Engineer: The target is an HTH araC/xylS-type domain-containing protein, and its surface mixes nonpolar helical patches with charged side chains and exposed backbone. A binder has to cover the nonpolar parts without stranding polar groups away from water.

Target sequence: MSQDPVLLRRLLRAKDKMDAASHEEWPVERLARVSHVSEAHFARAFKEAFGAPPHRYLLTRRIERAKALLRDTELSITEIAFQTGWSSLGTFGRTFRDVTGESPGALRDREKTALHALEQVPHCFVSAAYRPDLKSAVSEKRRQEAVPRVGPRKKREAP

Starting minibinder, 78 residues: DDRLRDVDVIFRYNVDGERVVLSFRAKMKPGVPVTKVVRLKDGSEVTFRFQLYGDILVVNIFHKNLVHTPYKELPPLQ

The predicted pose of the binder on its target:
């Protein structure tokens, strides 16, 4: 109702920039500048559209990148913290545990036990109004960065 | 007006090794969210908030203190 697609596209530009460079600093003035949304309104509009304020969203992206590095590399915990934008290993470790429920080291050990399946990214998809016959609809492994698919109409004329 | 839109959702999401599948149909009004909550085997909850912005469907996924926001541009309404 109060949200319009023009404002959303501007907010998405800022979100996509953070997704691409989550290790960088993203103060609200930088986000406002790249999105062409005023500083006074940016954080509230972002939270309304995406469910969290910008700093919390950035935190989520940093933690998810750290999880990927823990799984896919042999980098030390310290190097992972630094590469994902943290300036303190202590803060990284505490935040990681608060958010994920386990330490970075514990997650790494658990992922090794799970045999390190480099499987397909789980897809979030929403079917179109008519049912597509797409094989891509069967992917279900990944847990983050899902892309939904949405159908514009029901297939059968009847809801 | 009243950009009421029939949306047929099939949404698959993997969280902590658990597959979540949502399947529903809704008549959606822009700015009015549709919310689904799923309880995982470990007792935690995942909340999915679906919201239309014109022809863009935004999904907010809340689990513990994390948020993911996939989105999809729908075909224009005829």
């Amino acid at each position: 109702m109060s949200q319009d697609p023009v404002l959303l596209r501007r907010l998405l530009r800022a979100k996509d920039k953070m997704d691409a460079a989550s290790h960088e600093e993203w103060p609200v003035e930088r986000l406002a500048r790249v999105s062409h949304v005023s500083e006074a309104h940016f954080a509230r509009a972002f939270k309304e559209a995406f469910g969290a304020p910008p700093h919390r969203y950035l935190l989520t992206r940093r933690i998810e990148r750290a999880k990927a590095l823990l799984r896919d590399t042999e980098l030390s915990i310290t190097e992972i913290a630094f590469q994902t934008g943290w300036s303190s290993l202590g803060t990284f470790g505490r935040t990681f545990r608060d958010v994920t429920g386990e330490s970075p080291g514990a997650l790494r050990d658990r992922e090794k036990t799970a045999l390190h399946a480099l499987e397909q990214v789980p897809h979030c998809f929403v079917s179109a109004a008519y049912r597509p016959d797409l094989k891509s609809a069967v992917s279900e492994k990944r847990r983050q960065e899902a892309v939904p698919r949405v159908g514009p109409r029901k297939k059968r004329e009847a809801p | 007006d009243d950009r009421l839109r029939d949306v047929d959702v099939i949404f698959r999401y993997n969280v902590d090794g658990e597959r979540v599948v949502l399947s529903f149909r809704a008549k959606m009004k822009p700015g009015v969210p549709v919310t689904k909550v799923v309880r995982l085997k470990d007792g935690s909850e995942v909340t999915f908030r679906f919201q239309l912005y014109g022809d863009i469907l935004v999904v907010n996924i809340f689990h513990k203190n994390l948020v993911h926001t996939p989105y999809k541009e729908l075909p224009p309404l005829q």

Analyst: Every structure and binding outcome here is computed rather than measured. Substitutions are always in the binder, and each mutant is compared with the baseline, the best design so far.

Engineer: How would S23R change the interaction with the target?

Analyst: It is predicted to strengthen it, so S23R joins the baseline. Neither serine nor arginine at this strand 2 position keeps a target contact. The pose shifts, however: binder Q51 and N60 gain hydrogen bonds to the backbone of target E48 and F50, and binder T69 meets target Y57. Any benefit seems indirect.

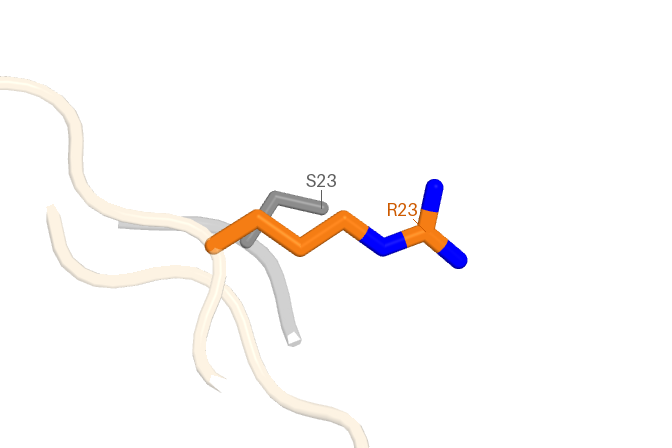
S23R, with no target residue near enough to draw; close-ups show the old side chain in gray, the new in orange and target residues in blue. Each close-up shows one of several predicted models, with close polar atoms joined by dashes; the description keeps to bonds found in a majority of the models.

Engineer: Is I56W an upgrade?

Analyst: No, a large predicted downgrade. The strand 5 isoleucine rests against L8 and R9 on a target helix, and with tryptophan the binder has no reliable placement. The indole may fit that surface poorly.

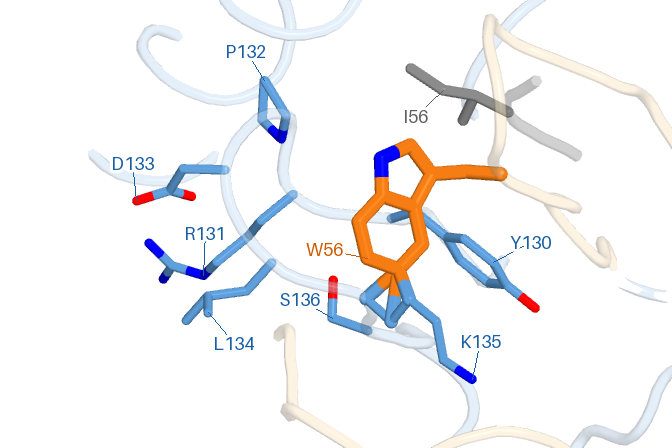
I56W with target residues Y130 through S136.

Engineer: L52N would impair recognition of the target. True?

Analyst: True, modelled recognition suffers. The strand 4 leucine only grazes target Q3, and asparagine holds no contact. In the shifted pose, binder D55 gains a salt bridge to target R9, but both hydrogen bonds that came with S23R disappear. Leucine may help support the strand.

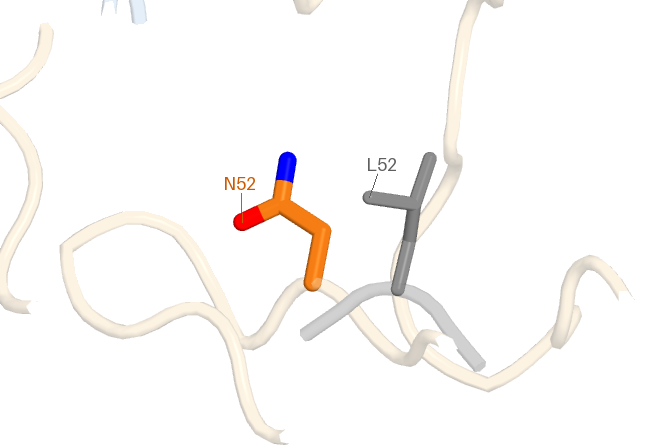
L52N, with no target residue close enough to show.

Engineer: What would N14I with G31Q do to the interaction?

Analyst: The pair is expected to weaken it. Binder N14 on strand 1 and G31 in a loop brush target V121 and Q3, respectively, and neither replacement keeps a contact. The pose moves and binder Q51 loses its bond to target E48. Neither substitution can be blamed alone.

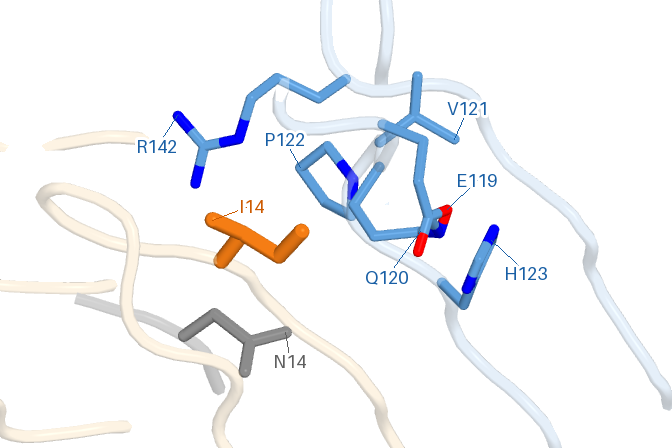
N14I with target E119 through H123 and R142.

Engineer: Is I56W with T69Y an upgrade?

Analyst: No, a large computed downgrade, with no dependable pose. In the baseline, binder loop residue T69 lies against target F50 and Y57 and makes a backbone hydrogen bond to target K15. Since I56W alone also fares very badly, this says little about tyrosine.

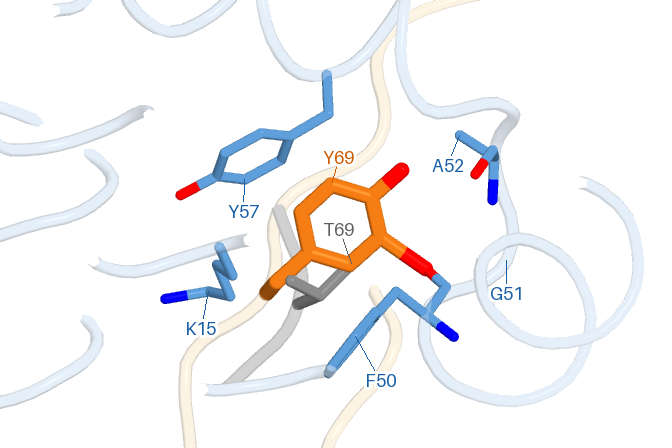
T69Y with target K15, F50, G51, A52 and Y57.

Engineer: True or false: I56L would impair recognition?

Analyst: True, and severely, in the prediction. The packing against target L8 and R9 gives way to an uncertain pose. Leucine matches isoleucine in size but branches farther from the backbone, so shape, or isoleucine's preference for strands, probably matters here.

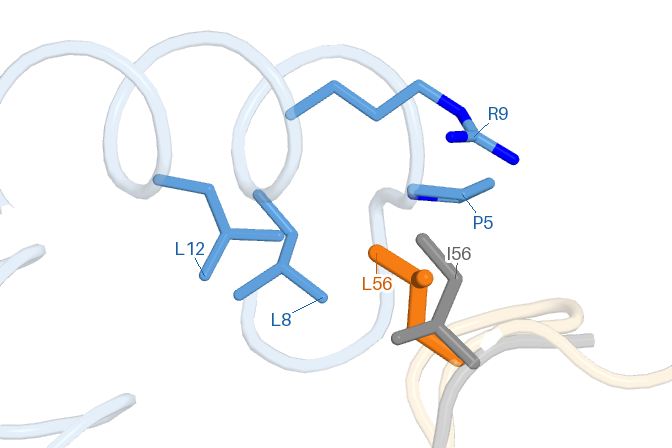
I56L laid onto the earlier design's pose, with target P5, L8, R9 and L12.

Engineer: How would E73R change the interaction?

Analyst: It is predicted to weaken it. The strand 7 glutamate forms a salt bridge with target R9. Arginine puts a positive charge beside that positive residue, and the pose shifts. Trading attraction for repulsion is the likely cost.

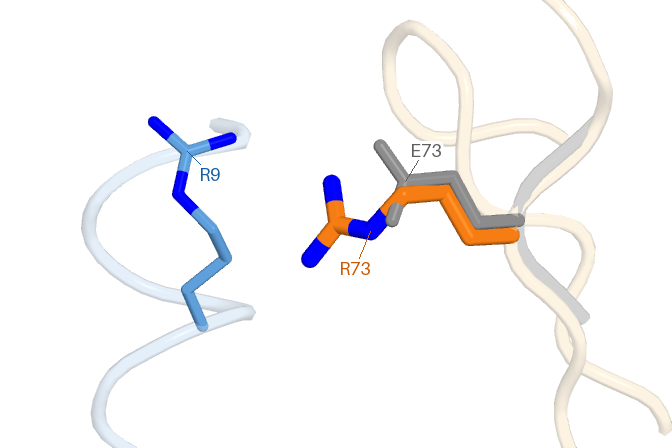
E73R with target R9, the old binder laid onto the new pose.

Engineer: Is N14S with I56M an upgrade?

Analyst: No, a modelled downgrade. Serine loses the faint touch on target V121, while methionine keeps target L8 but lets go of R9. Binder T69 also leaves target Y57 as the pose moves. That fits a preference for isoleucine at 56, though the two effects cannot be separated.

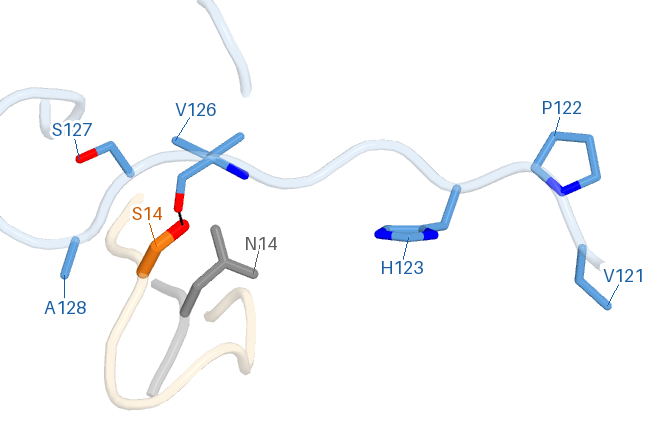
N14S with target V121 through H123 and V126 through A128.

Engineer: P75Y would impair recognition. True?

Analyst: True, computed recognition declines. The pose shifts, yet neither residue at this loop position has a lasting target contact, so the contacts leave the result unexplained.

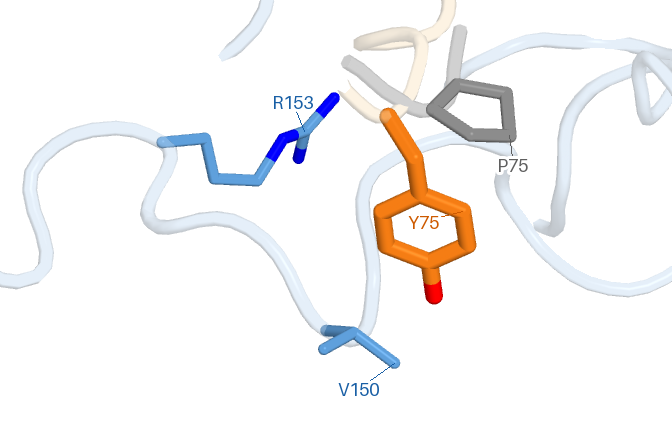
P75Y with target V150 and R153.

Engineer: How would R12P affect the interaction?

Analyst: It likely wouldn't change it, by the prediction, and the baseline stands. The strand 1 arginine only skims target C124, F125 and P148. Proline drops those contacts, and binder Q51 loses its bond to target E48 in a shifted pose. Apparently none is essential at this stage.

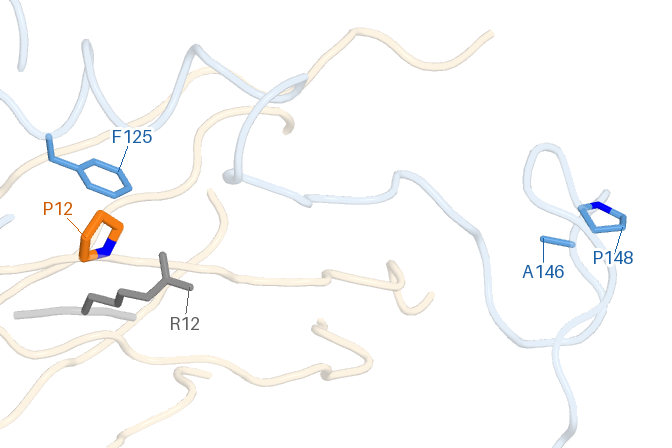
R12P with target F125, A146 and P148.

Engineer: Is F11I an upgrade?

Analyst: Yes, a predicted upgrade, and it joins S23R in the baseline. Phenylalanine on strand 1 hardly reaches target Y130, whereas isoleucine sits against target L134. In the new pose, binder V59 and P70 gather around that leucine too, and binder R12 pairs backbone to backbone with target D133. This nonpolar cluster and strand pairing plausibly outweigh the loss of binder N60's bond to target F50 and binder H68's contact with target E64.

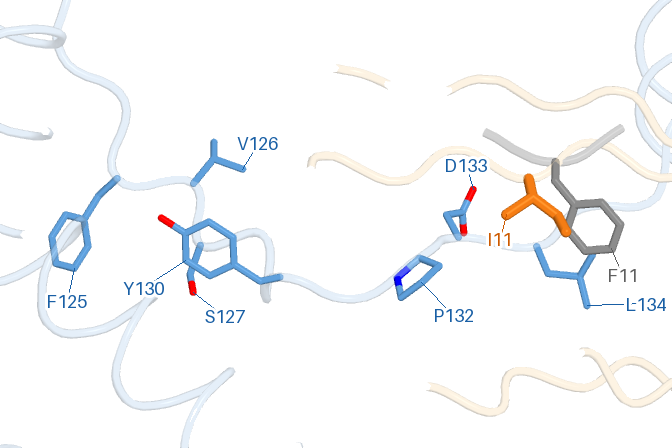
F11I with target F125 through S127, Y130 and P132 through L134.

Engineer: Y53P with H68I would impair recognition. True?

Analyst: True, modelled recognition falls sharply, and no trustworthy pose remains. In the baseline, Y53 on binder strand 4 covers target Q3, L8 and A49, while H68 on strand 6 touches target T60 and P132 and hydrogen-bonds to target R61. Proline removes the aromatic ring and could distort the strand, but its effect is not isolated.

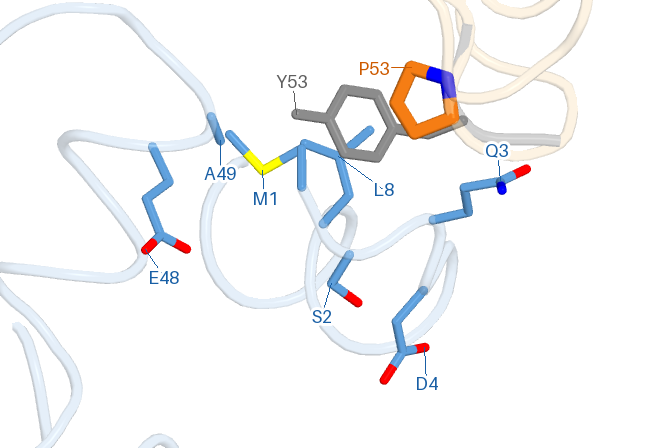
Y53P laid onto the earlier design's pose, with target M1 through D4, L8, E48 and A49.

Engineer: How would P76W change the interaction?

Analyst: No real change is expected, so it is not kept. Neither proline nor tryptophan in this loop steadily engages the target. Elsewhere, binder H68 and P75 pick up target R131 and S139, while binder N65 loses a backbone hydrogen bond to target R56.

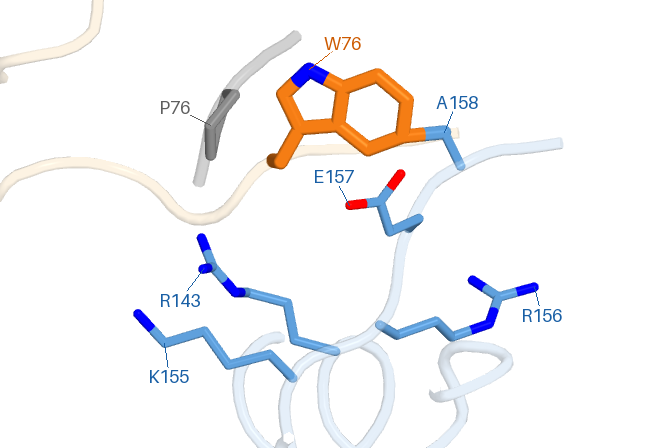
P76W with target R143 and K155 through A158.

Engineer: Is H68W an upgrade?

Analyst: No, more of a predicted sidegrade, and histidine stays. In a shifted pose, tryptophan keeps target P132 and trades target T60 and the R61 hydrogen bond for packing against target E64. The broader ring may compensate for the lost bond.

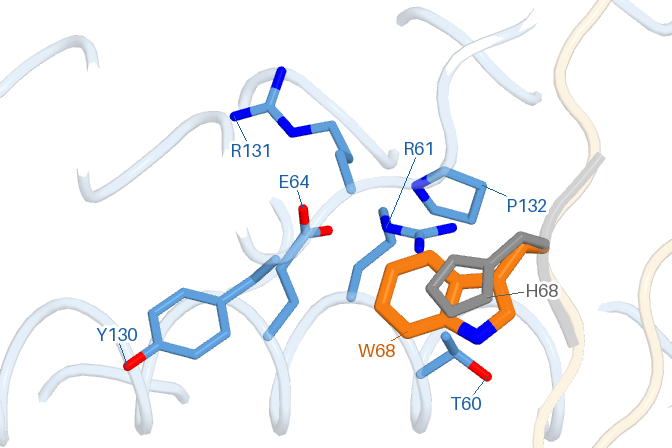
H68W with target T60, R61, E64 and Y130 through P132.

Engineer: True or false: I11R with V58A would impair recognition?

Analyst: True, the computed loss is large and the placement becomes unreliable. Binder I11 normally meets target L134, and V58 on strand 5 meets target L8 and F50. Arginine brings charge to one nonpolar patch and alanine offers less cover for the other, so either or both could be responsible.

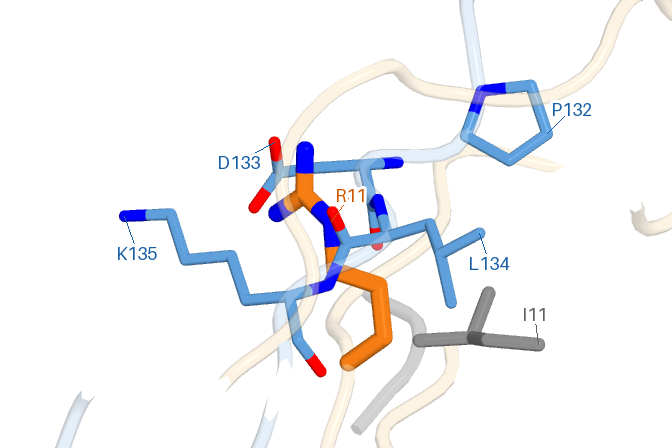
I11R laid onto the earlier design's pose, with target P132 through K135.

Engineer: How would R49K with T69A change the interaction?

Analyst: The pair is predicted to strengthen it greatly, and both enter the baseline. On strand 4, lysine gives up arginine's hydrogen bond to the backbone of target E48. Alanine retains the backbone bond to target K15 and the packing against target K15 and F50, but loses threonine's other bond to K15 and its contact with target Y57. Binder Y71 gains packing against target D16, and binder N65 loses its bond to target R56. A smaller residue at 69 might seat the loop more comfortably, but the contacts don't explain so large a gain, and neither substitution earns the credit alone.

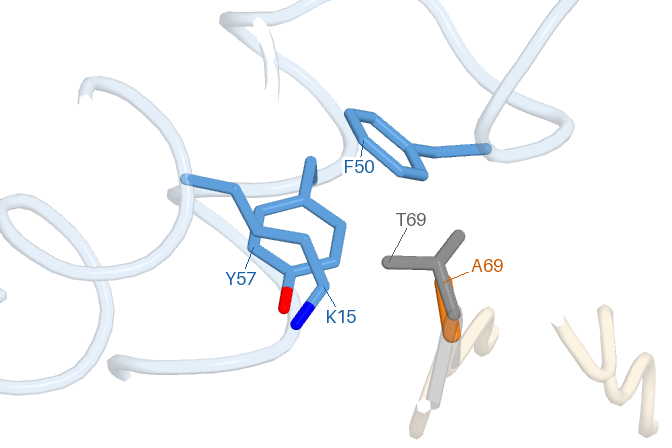
T69A with target K15, F50 and Y57.

Engineer: Is Q51Y an upgrade?

Analyst: No, a modelled sidegrade that is not carried forward. This strand 4 glutamine now has no stable target contact, and tyrosine merely brushes target M1 and Q3, probably burying too little surface to matter.

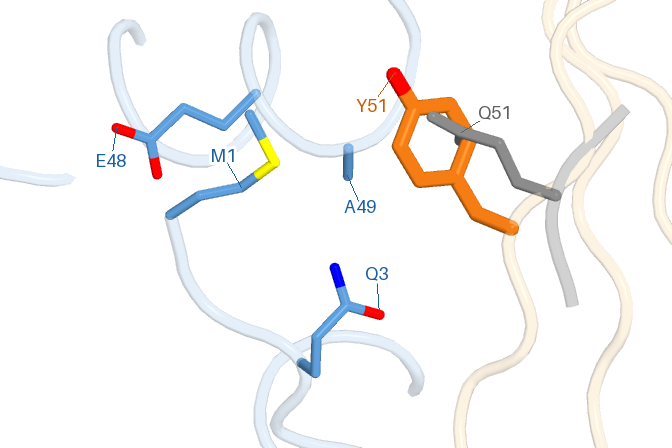
Q51Y with target M1, Q3, E48 and A49.

Engineer: I10W would impair recognition. True?

Analyst: Not true; predicted recognition stays steady, and the baseline is unchanged. Either residue on strand 1 pairs its backbone with that of target K135 and leans on target A137. Binder N65 also regains its bond to target R56. Reliance on the backbone may explain the tolerance for a bigger side chain.

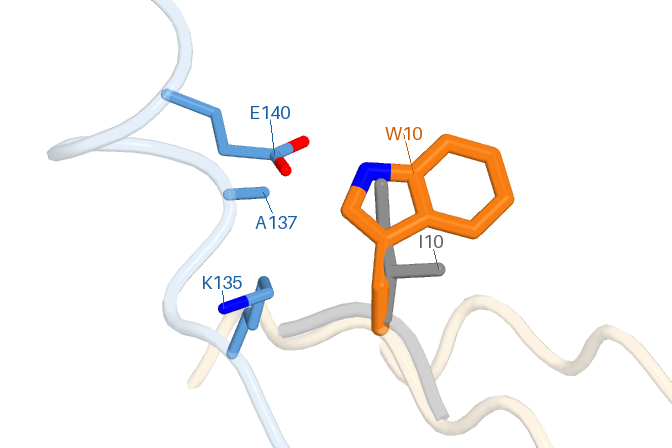
I10W with target K135, A137 and E140.

Engineer: What would H68G with K72L do to the interaction?

Analyst: They are expected to weaken it. Glycine loses target P132 and keeps only a faint touch on target R61. On strand 7, lysine lies along target L134, K135 and S136, whereas leucine meets target A128 and A137. Strand 1 also changes partners, with binder D8 and I10 pairing to target A129 and S127 instead of A137 and K135. That arrangement may be less favorable, though either substitution could cause it.

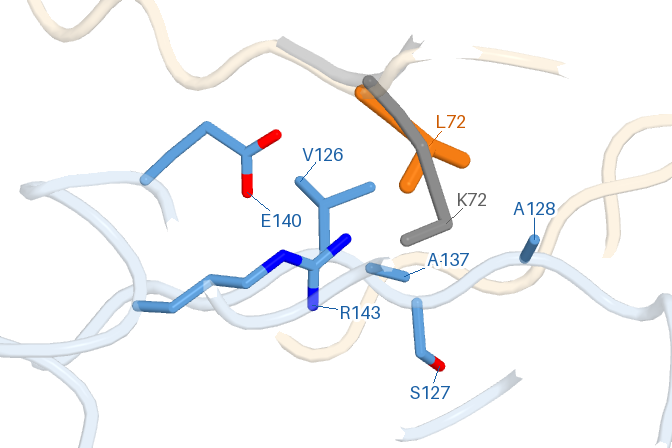
K72L with target V126 through A128, A137, E140 and R143, the old binder laid onto the new pose.

Engineer: Which design ranks best overall?

Analyst: The one carrying F11I, S23R, R49K and T69A. Its predicted binding is far better than the start's, and its interface is modelled with confidence.

Final sequence: DDRLRDVDVIIRYNVDGERVVLRFRAKMKPGVPVTKVVRLKDGSEVTFKFQLYGDILVVNIFHKNLVHAPYKELPPLQ

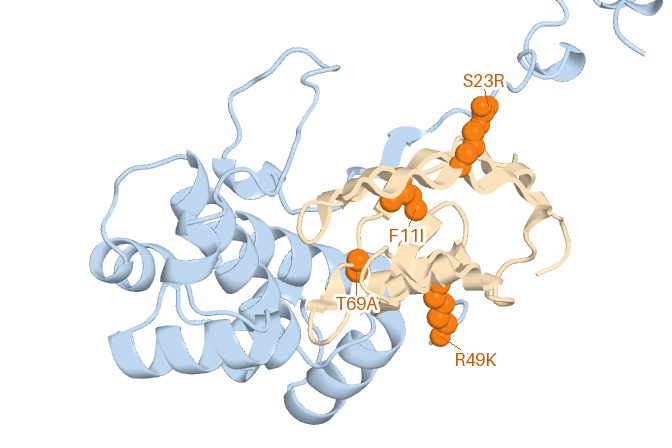
The whole final complex, with the target pale blue, the binder pale orange and side chains that differ from the start as orange spheres.

Engineer: What does this target want from a binder?

Analyst: The predictions favor well-fitted nonpolar side chains on two patches. On the helical one, binder Y53, I56 and V58 cover target L8, with V58 and the small A69 reaching target F50. On the other, binder V9, I11, V59 and P70 surround target L134, and isoleucine at 11 outranks phenylalanine. Alongside, binder D8, I10 and R12 pair their backbones with target A137, K135 and D133.

Among the polar contacts, they favor an acid at binder 73 facing target R9. Binder 68 accepts histidine or tryptophan, and binder 10 isoleucine or tryptophan. Binder R23 and K49 belong to the best combination despite lacking steady contacts, and binder L52 and P75 are worth preserving too.

They argue against replacing isoleucine at binder 56, even with leucine, and against positive charge at 73. Proline at 53, charge at 11, a smaller residue at 58 and glycine at 68 with leucine at 72 are also suspect, though only on the evidence of paired substitutions. Extra aromatic bulk at 10, 51 or 76 brings no predicted gain.